Interviewer: What surface of the target does this nanobody cover?

The target, a fungal CMP/dCMP-type deaminase domain-containing protein: MVQPNGPSKQGASEPSGLTPLTPAQLDQGASRCLALQASAQDLHLKRPFVAILLAPDNETQLMSSLSLSHVRHAECELARNAADNYSWDYLAGCTMVSTWEPCAMCAGTIYWAHIGRLVYIASEKTLQQLTGQGNSENLTLDLPCRQIFDAGQSKVEVIGPLTEGWEEKVAEDSRRYWSKHG

The starting nanobody: EVQLVESGGRLVRTGGSLRLSCAASGFTSSPELMGWFRQAPGKEREVVAAILPLNGNAWHADFVKGRFTISRDNAKNTVYLQMNSLKPEDTAVYYCAAYVVVLEEPGGPEKYWGQGTQVTVSS

Predicted structure:
């Protein structure tokens, strides 16, 4: 007696609806994030972390966010607002660009929002190096966002940290904030 | 031309209330971040509150929490500062600022200031 074969399980699936980013689109998104971070720093806002949401065309900015408190991080607030305003299928084609690698809380929120792609400019490790010397305003958590996304049954495409001097630009801008204790 | 026009500053007694407005016009792209600053005589300019106009997320300086509220008008490209329980130390020129990303320049956002509006709080 021959048992029928079960359906083959799909391996790691790619997020549906994503269009590949071109190098120019990546640079444009990173530039927008850095400019928004510079704005936050110039205003002397606490926690100068920012994120933007790009439409499926990889060019139109739908939303932006900045960190508002210890638990209202830029990425979390952006992902929550996106989920409130856009369908699951639409967000699967969208890209979040953040100046810094999301923490574990933010990674979980991005995952549940079904945002298809994350671009981050600077790594969590670099942030720890800037802030971990006794800075009580940002006690970083060393758990890479990729570990959170890899634990999920759906995929989030992750690009980061960026090369070609991008990480240095974000870190240098943030150093002005973290060097000022007020 | 790009303009930020503040209004609403005046003389008010301690404990009173006042609402400032900042109307933004002439922007090709909506500002991504707007805020209120103040500068008292002999002091440095300090941030009072900020808002992301597109989603309404707002931040307030600790010295005004519970008394001042920044908000936006969905239809008018206008942000407000509602000022309650005013104290003499709130006396200052209040400035509106707006930040716009300019993608052709990798250096940073364009920043715009209004002319300021005087708030005076008497005892």
């Amino acid at each position: 007696m021959v048992q029928p074969n079960g359906p083959s399980k799909q391996g790691a699936s790619e997020p549906s609806g994503l269009t590949p980013l071109t190098p120019a689109q990546l640079d444009q998104g990173a530039s927008r994030c850095l400019a928004l971070q510079a704005s936050a720093q110039d205003l002397h806002l606490k926690r100068p972390f920012v994120a933007i949401l790009l439409a499926p065309d990889n060019e139109t900015q739908l939303m932006s966010s900045l960190s508002l408190s210890h638990v209202r991080h830029a990425e979390c607030e952006l992902a929550r607002n996106a989920a409130d305003n856009y369908s699951w299928d639409y967000l699967a084609g969208c890209t979040m660009v953040s100046t810094w690698e999301p923490c574990a809380m933010c990674a979980g929120t991005i995952y549940w929002a079904h945002i298809g792609r994350l671009v981050y400019i600077a790594s969590e490790k670099t942030l720890q190096q800037l802030t971990g010397q006794g800075n009580s305003e940002n006690l970083t958590l060393d758990l890479p966002c990729r570990q959170i996304f890899d634990a999920g049954q759906s995929k989030v495409e992750v690009i980061g940290p960026l090369t070609e001097g991008w990480e240095e630009k974000v870190a240098e801008d943030s150093r002005r904030y973290w060097s000022k204790h007020g | 031309e790009v303009q930020l026009v503040e209004s609403g500053g005046r003389l008010v007694r301690t404990g009173g209330s006042l609402r400032l407005s900042c109307a933004a016009s002439g922007f090709t792209s909506s500002p991504e971040l707007m805020g209120w600053f103040r500068q008292a005589p002999g002091k440095e300019r300090e941030v009072v509150a900020a808002i992301l106009p597109l989603n309404g997320n707002a931040w307030h300086a600790d010295f005004v929490k519970g008394r001042f509220t920044i908000s936006r008008d969905n239809a008018k490209n206008t942000v407000y500062l509602q000022m309650n329980s005013l104290k003499p130390e709130d006396t200052a020129v209040y400035y509106c600022a707006a930040y716009v990303v300019v993608l052709e320049e990798p250096g940073g956002p364009e920043k715009y200031w209004g002319q300021g509006t005087q708030v005076t709080v008497s005892s």

Designer: It covers a helix face from target Q28 to L43, the loop residue L45, and a stretch from Q61 to L68 that is mostly strand. Numbering is sequential along each chain, with no antibody scheme. All structures and binding effects here are a model's predictions, not measurements.

Interviewer: Binder L52, in CDR2, rests against target S65 and L66. Binder Y99, in CDR3, touches target S39 and L43 and hydrogen-bonds to D42. Do L52->S and Y99->H together push affinity up or down?

Designer: Down, by prediction. The mutant has no reliable pose. Both side chains shrink, which may cost packing, but neither can be singled out.

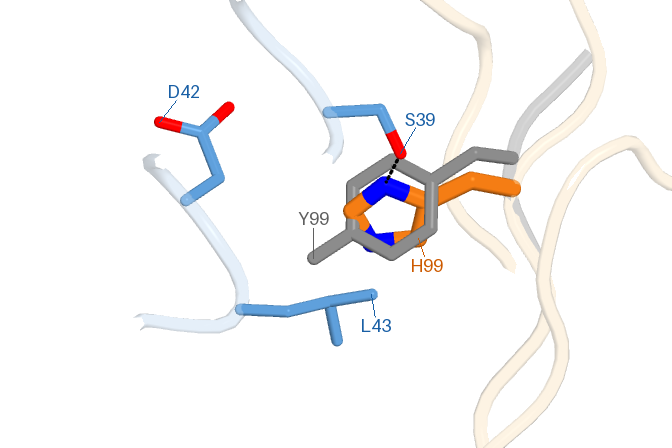
Y99->H near target S39, D42 and L43, with the old side chain gray, the new one orange and target residues blue. These views use one predicted model apiece and draw its polar contacts as dashes; the description keeps to bonds found in a majority of the models.

Interviewer: Binder E32, in CDR1, forms a salt bridge with target R32 and a hydrogen bond to Q61, while binder K111 pairs with target D42. Do E32->Y and K111->H make a better binder?

Designer: No, a worse one is expected, and its placement is uncertain. Giving up two charge pairs is a plausible cause.

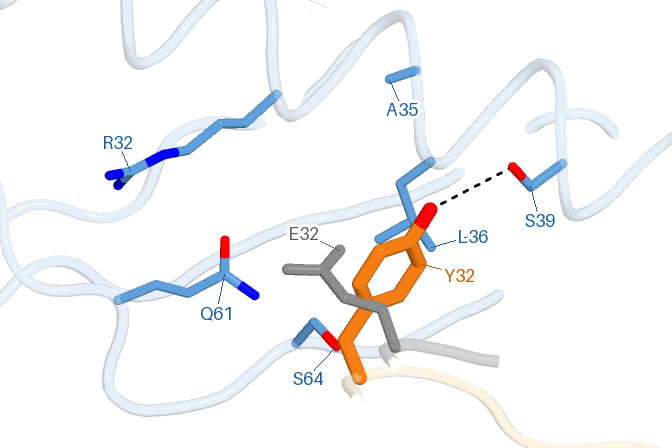
E32->Y among target residues including R32, L36 and Q61.

Interviewer: Binder V101 touches target A35. Could V101->T give a tighter hold?

Designer: Yes, a tighter predicted hold, so this mutant becomes the baseline. T101 keeps target A35 and adds R32. Threonine has valine's branched shape, and its hydroxyl may better suit a charged neighbour.

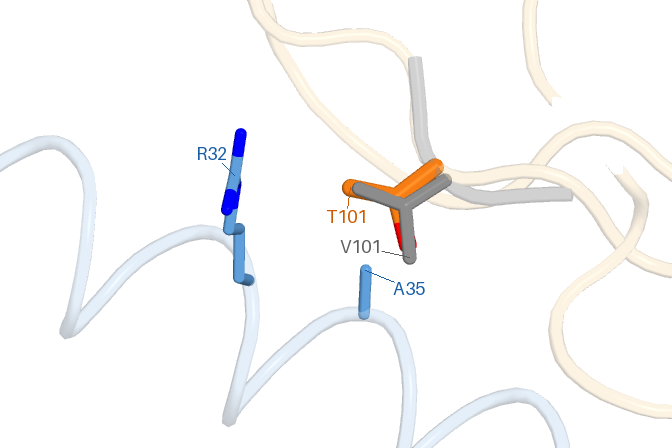
V101->T beside target R32 and A35.

Interviewer: Binder P109 lies against target A35 and A38, and binder L52 against target S65 and L66. Would L52->F with P109->L count as affinity-maturing?

Designer: No, computed affinity erodes sharply. No dependable pose emerges, so crowding by the larger side chains is only a guess.

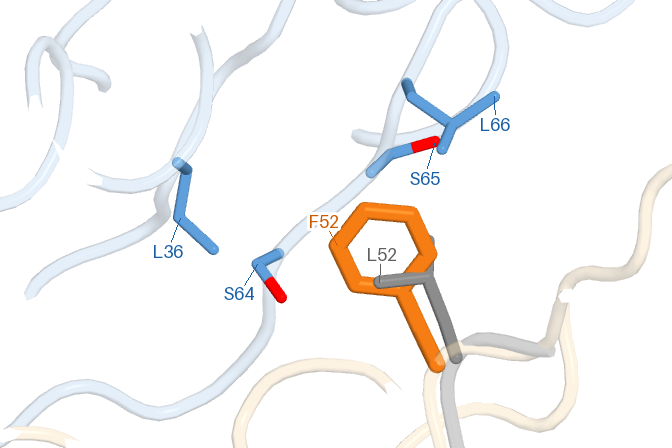
L52->F near target L36, S64, S65 and L66.

Interviewer: If the binder carried only L52->F at that strand contact, would binding get stronger?

Designer: No, it is predicted to weaken greatly, again without a clear pose. Phenylalanine alone does harm, perhaps because its rigid ring fits poorly in leucine's place.

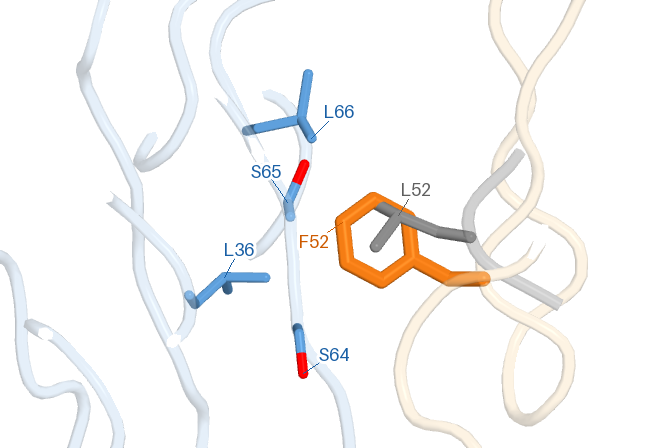
L52->F with target L36 and S64 to L66.

Interviewer: In this baseline, binder Y99 touches target S39 and D42. Does Y99->F make the binder stickier?

Designer: No, far less sticky in the model, with no trustworthy placement. Only the hydroxyl is removed, which suggests it matters beside these polar residues, although this baseline shows no hydrogen bond from it.

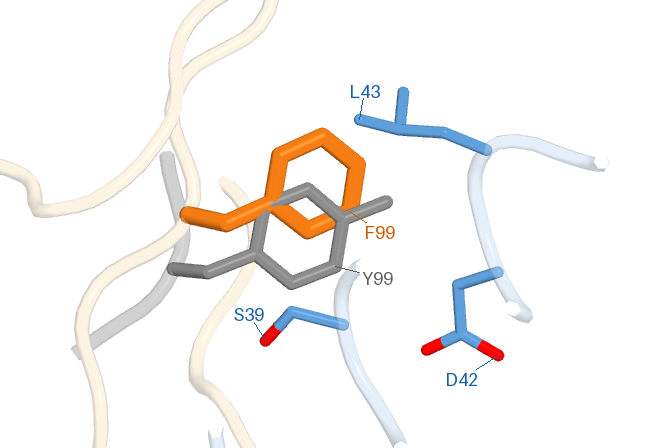
Y99->F beside target S39, D42 and L43.

Interviewer: Binder G108, in CDR3, only grazes target A35. Does G108->K move affinity up or down?

Designer: Up, the prediction says, and it joins the baseline. The lysine finds no lasting partner, but binder L103 and P106 now reach target S31, and P106 also meets target L34. Replacing flexible glycine may favor a loop shape that fits the helix.

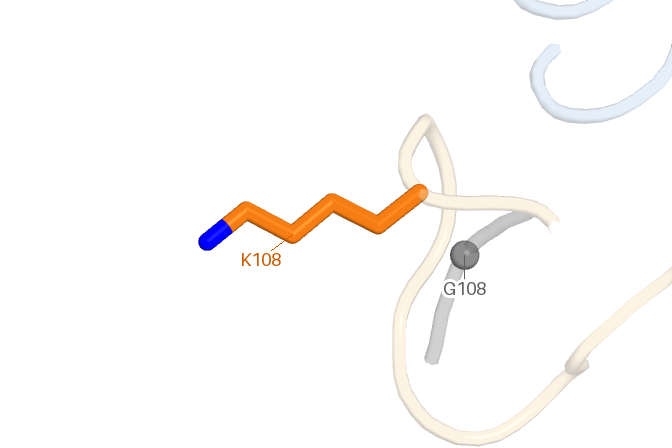
G108->K, with the old binder laid onto the new pose and no target residue close enough to draw.

Interviewer: Binder Y99 now touches target S39, D42 and L43, hydrogen-bonding to D42. Does Y99->H alone make a better binder?

Designer: No, a worse one, as modelled. H99 still touches target D42, but hydrogen-bonds to S39 instead and misses L43, probably for lack of reach. The contacts with target S31 go, and binder K65 comes near the like-charged target K46.

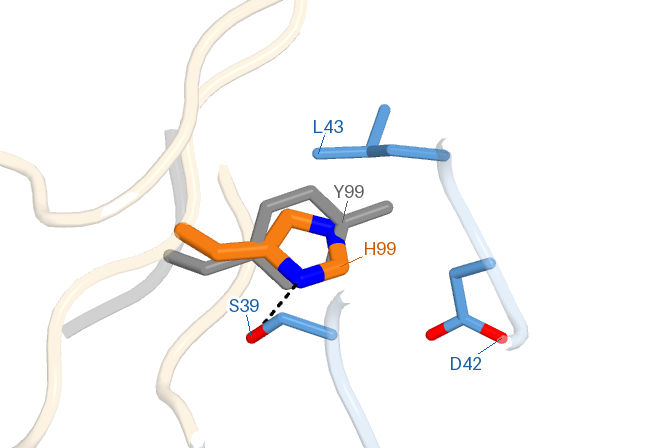
Y99->H with target S39, D42 and L43.

Interviewer: Could Y99->N, replacing that same tyrosine, tighten the hold?

Designer: No, the predicted hold is looser. N99 hydrogen-bonds to both target S39 and D42, but loses the packing against D42 and L43. Hydrogen bonds apparently cannot make up for the ring.

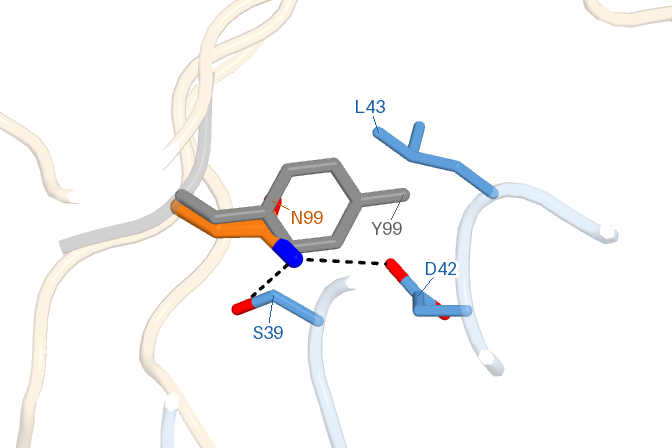
Y99->N beside target S39, D42 and L43.

Interviewer: Binder N55 hydrogen-bonds to the backbone of target S64, and binder P109 now touches target A38 and S39. Would N55->D with P109->A mature affinity?

Designer: Yes, computed affinity matures, and both are carried forward. D55 keeps the bond and settles against target M63 and S64, while A109 only brushes the helix. Binder L52 gains target S64, and binder G107's backbone hydrogen-bonds to target S31. Binder L103 and P106 leave that serine, and L103 also loses target R32. Either mutation could account for the gain.

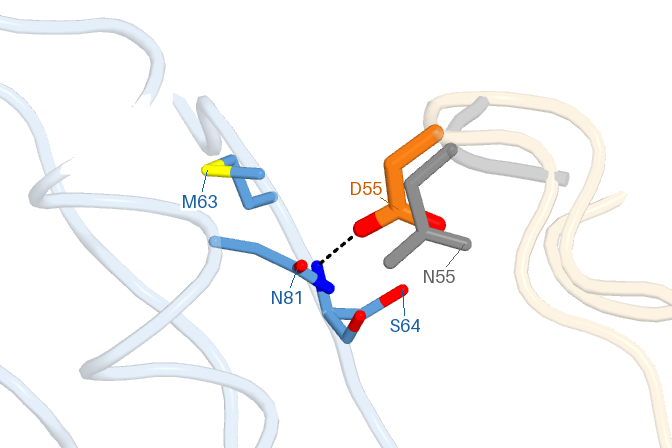
N55->D near target M63, S64 and N81.

Interviewer: With binder L52 now touching target S64, S65 and L66, would L52->F strengthen binding?

Designer: No, binding is expected to weaken greatly. F52 keeps those partners and adds target L36, and binder N57 hydrogen-bonds to target S65. But binder L54, T101 and P106 lose target Q61, A35 and W166, respectively. Accommodating the ring may displace other parts of the interface.

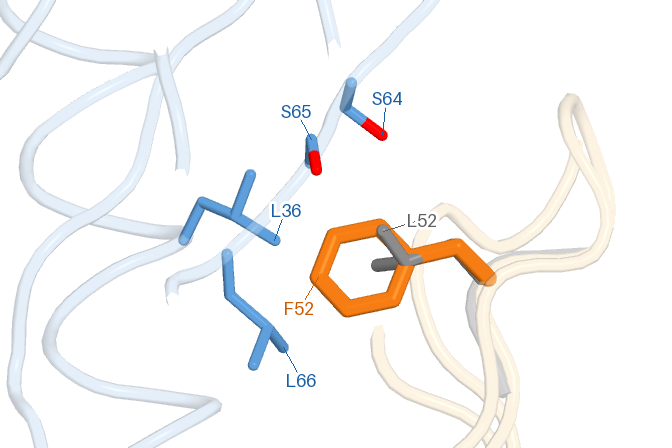
L52->F among target L36, S64, S65 and L66.

Interviewer: Binder K108 hardly reaches target A35. Does K108->R make the binder stickier?

Designer: No, about equally sticky by prediction, so lysine stays. Arginine is just as peripheral and keeps the charge, which probably explains it, though binder L52 loses target S64.

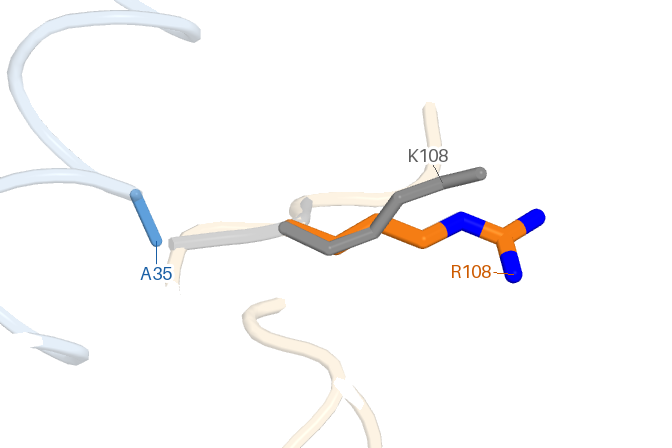
K108->R beside target A35.

Interviewer: Binder D55 lies against target M63 and S64, while binder N57 skims target S64, S65 and N81. Do D55->N and N57->M send affinity up or down?

Designer: Up in the model, giving a new baseline. The restored N55 keeps target M63 and the backbone bond to S64, although binder L52 leaves that serine. M57 lies against target S65, L68 and E77. Its long, flexible side chain plausibly fills unused space, but its effect is not isolated.

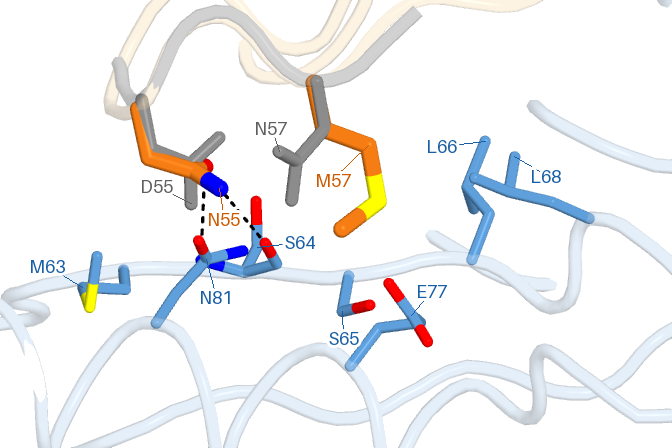
D55->N and N57->M with target residues including M63, S64, S65, L68 and E77.

Interviewer: Binder Y99 still meets target S39, D42 and L43, and binder P106 touches target W166. Do Y99->F and P106->L improve the binder?

Designer: No, it is predicted to be far worse. L106 keeps target W166, but F99 retains only target S39, and binder N55 loses target M63. The missing hydrogen bond to target D42 is the likely cause, given how Y99->F fares alone.

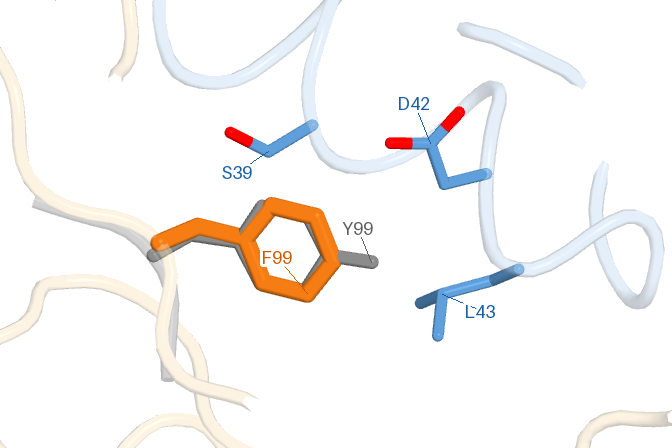
Y99->F near target S39, D42 and L43.

Interviewer: Binder L54 covers target Q61, L62 and M63, and binder K111 forms its salt bridge with target D42. Could L54->S with K111->T give a tighter hold?

Designer: No, a much looser modelled hold. Both new side chains scarcely reach the target. Binder E32 loses its salt bridge, Y99 its hydrogen bond, and N55 its contact with target M63. Lost packing and lost charge may both contribute.

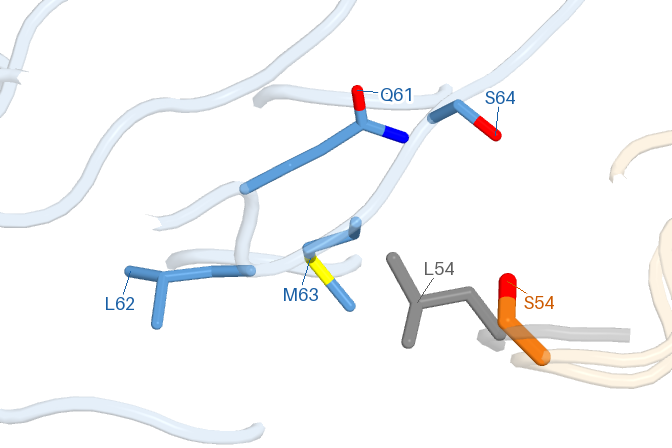
L54->S beside target Q61, L62, M63 and S64.

Interviewer: Binder L52 now reaches target L36 as well as S65 and L66. Would L52->F be affinity-maturing here?

Designer: No, it erodes predicted affinity. F52 adds target S64, but binder E32 loses its salt bridge, and binder L54 and M57 lose target M63 and L68, respectively. Again, the ring seems to gain contact at its neighbours' expense.

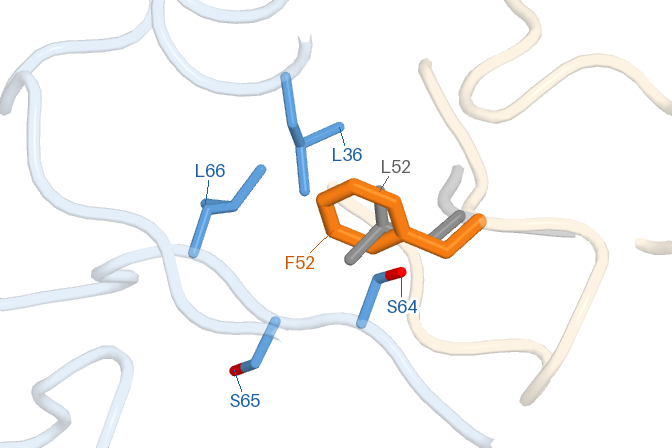
L52->F beside target L36 and S64 to L66.

Interviewer: If the binder carried just K111->T, replacing the partner of target D42, would binding get stronger?

Designer: No, it would weaken greatly, by prediction. T111 has no stable contact. Binder Y99's hydrogen bond to target D42 also disappears, as does binder E32's salt bridge with target R32. The lysine may keep the wider interface aligned.

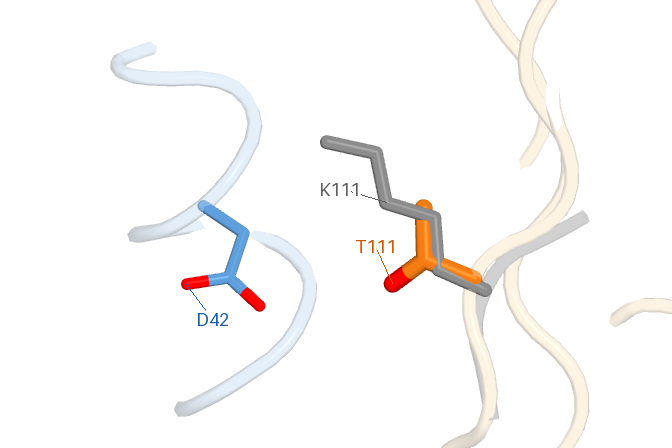
K111->T near target D42.

Interviewer: Which design comes out best overall?

Designer: The one carrying N57->M, V101->T, G108->K and P109->A. Its predicted binding is far better than the starting design's, with moderate confidence in the interface.

Its sequence: EVQLVESGGRLVRTGGSLRLSCAASGFTSSPELMGWFRQAPGKEREVVAAILPLNGMAWHADFVKGRFTISRDNAKNTVYLQMNSLKPEDTAVYYCAAYVTVLEEPGKAEKYWGQGTQVTVSS

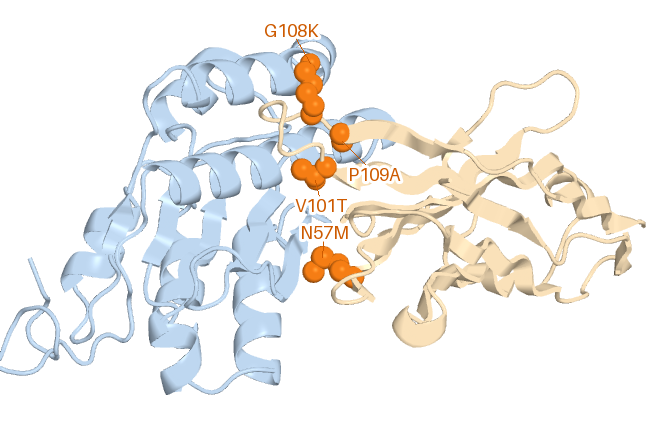
The whole final complex, target pale blue and binder pale orange, with side chains that differ from the start as orange spheres.

Interviewer: So what does this target want from a binder?

Designer: Along the helix, the predictions favor complementary charges: binder K111 opposite target D42 and, less directly supported, binder E32 opposite target R32. They favor tyrosine at binder 99, with both ring and hydroxyl, and a small polar threonine at 101. Lysine or arginine suits 108, perhaps through loop shape.

Along the strand, they favor nonaromatic hydrophobic side chains at binder L52, L54 and M57, plus a backbone hydrogen bond from 55. The evidence for 54, 55, 57 and alanine at 109 comes only from paired mutations. Binder L33, F37, V47, A50 and W59 cover target L43 and L45, but remain untested.

The changes to avoid are phenylalanine at binder 52, shortening Y99 or removing its hydroxyl, and giving up the positive charge at 111.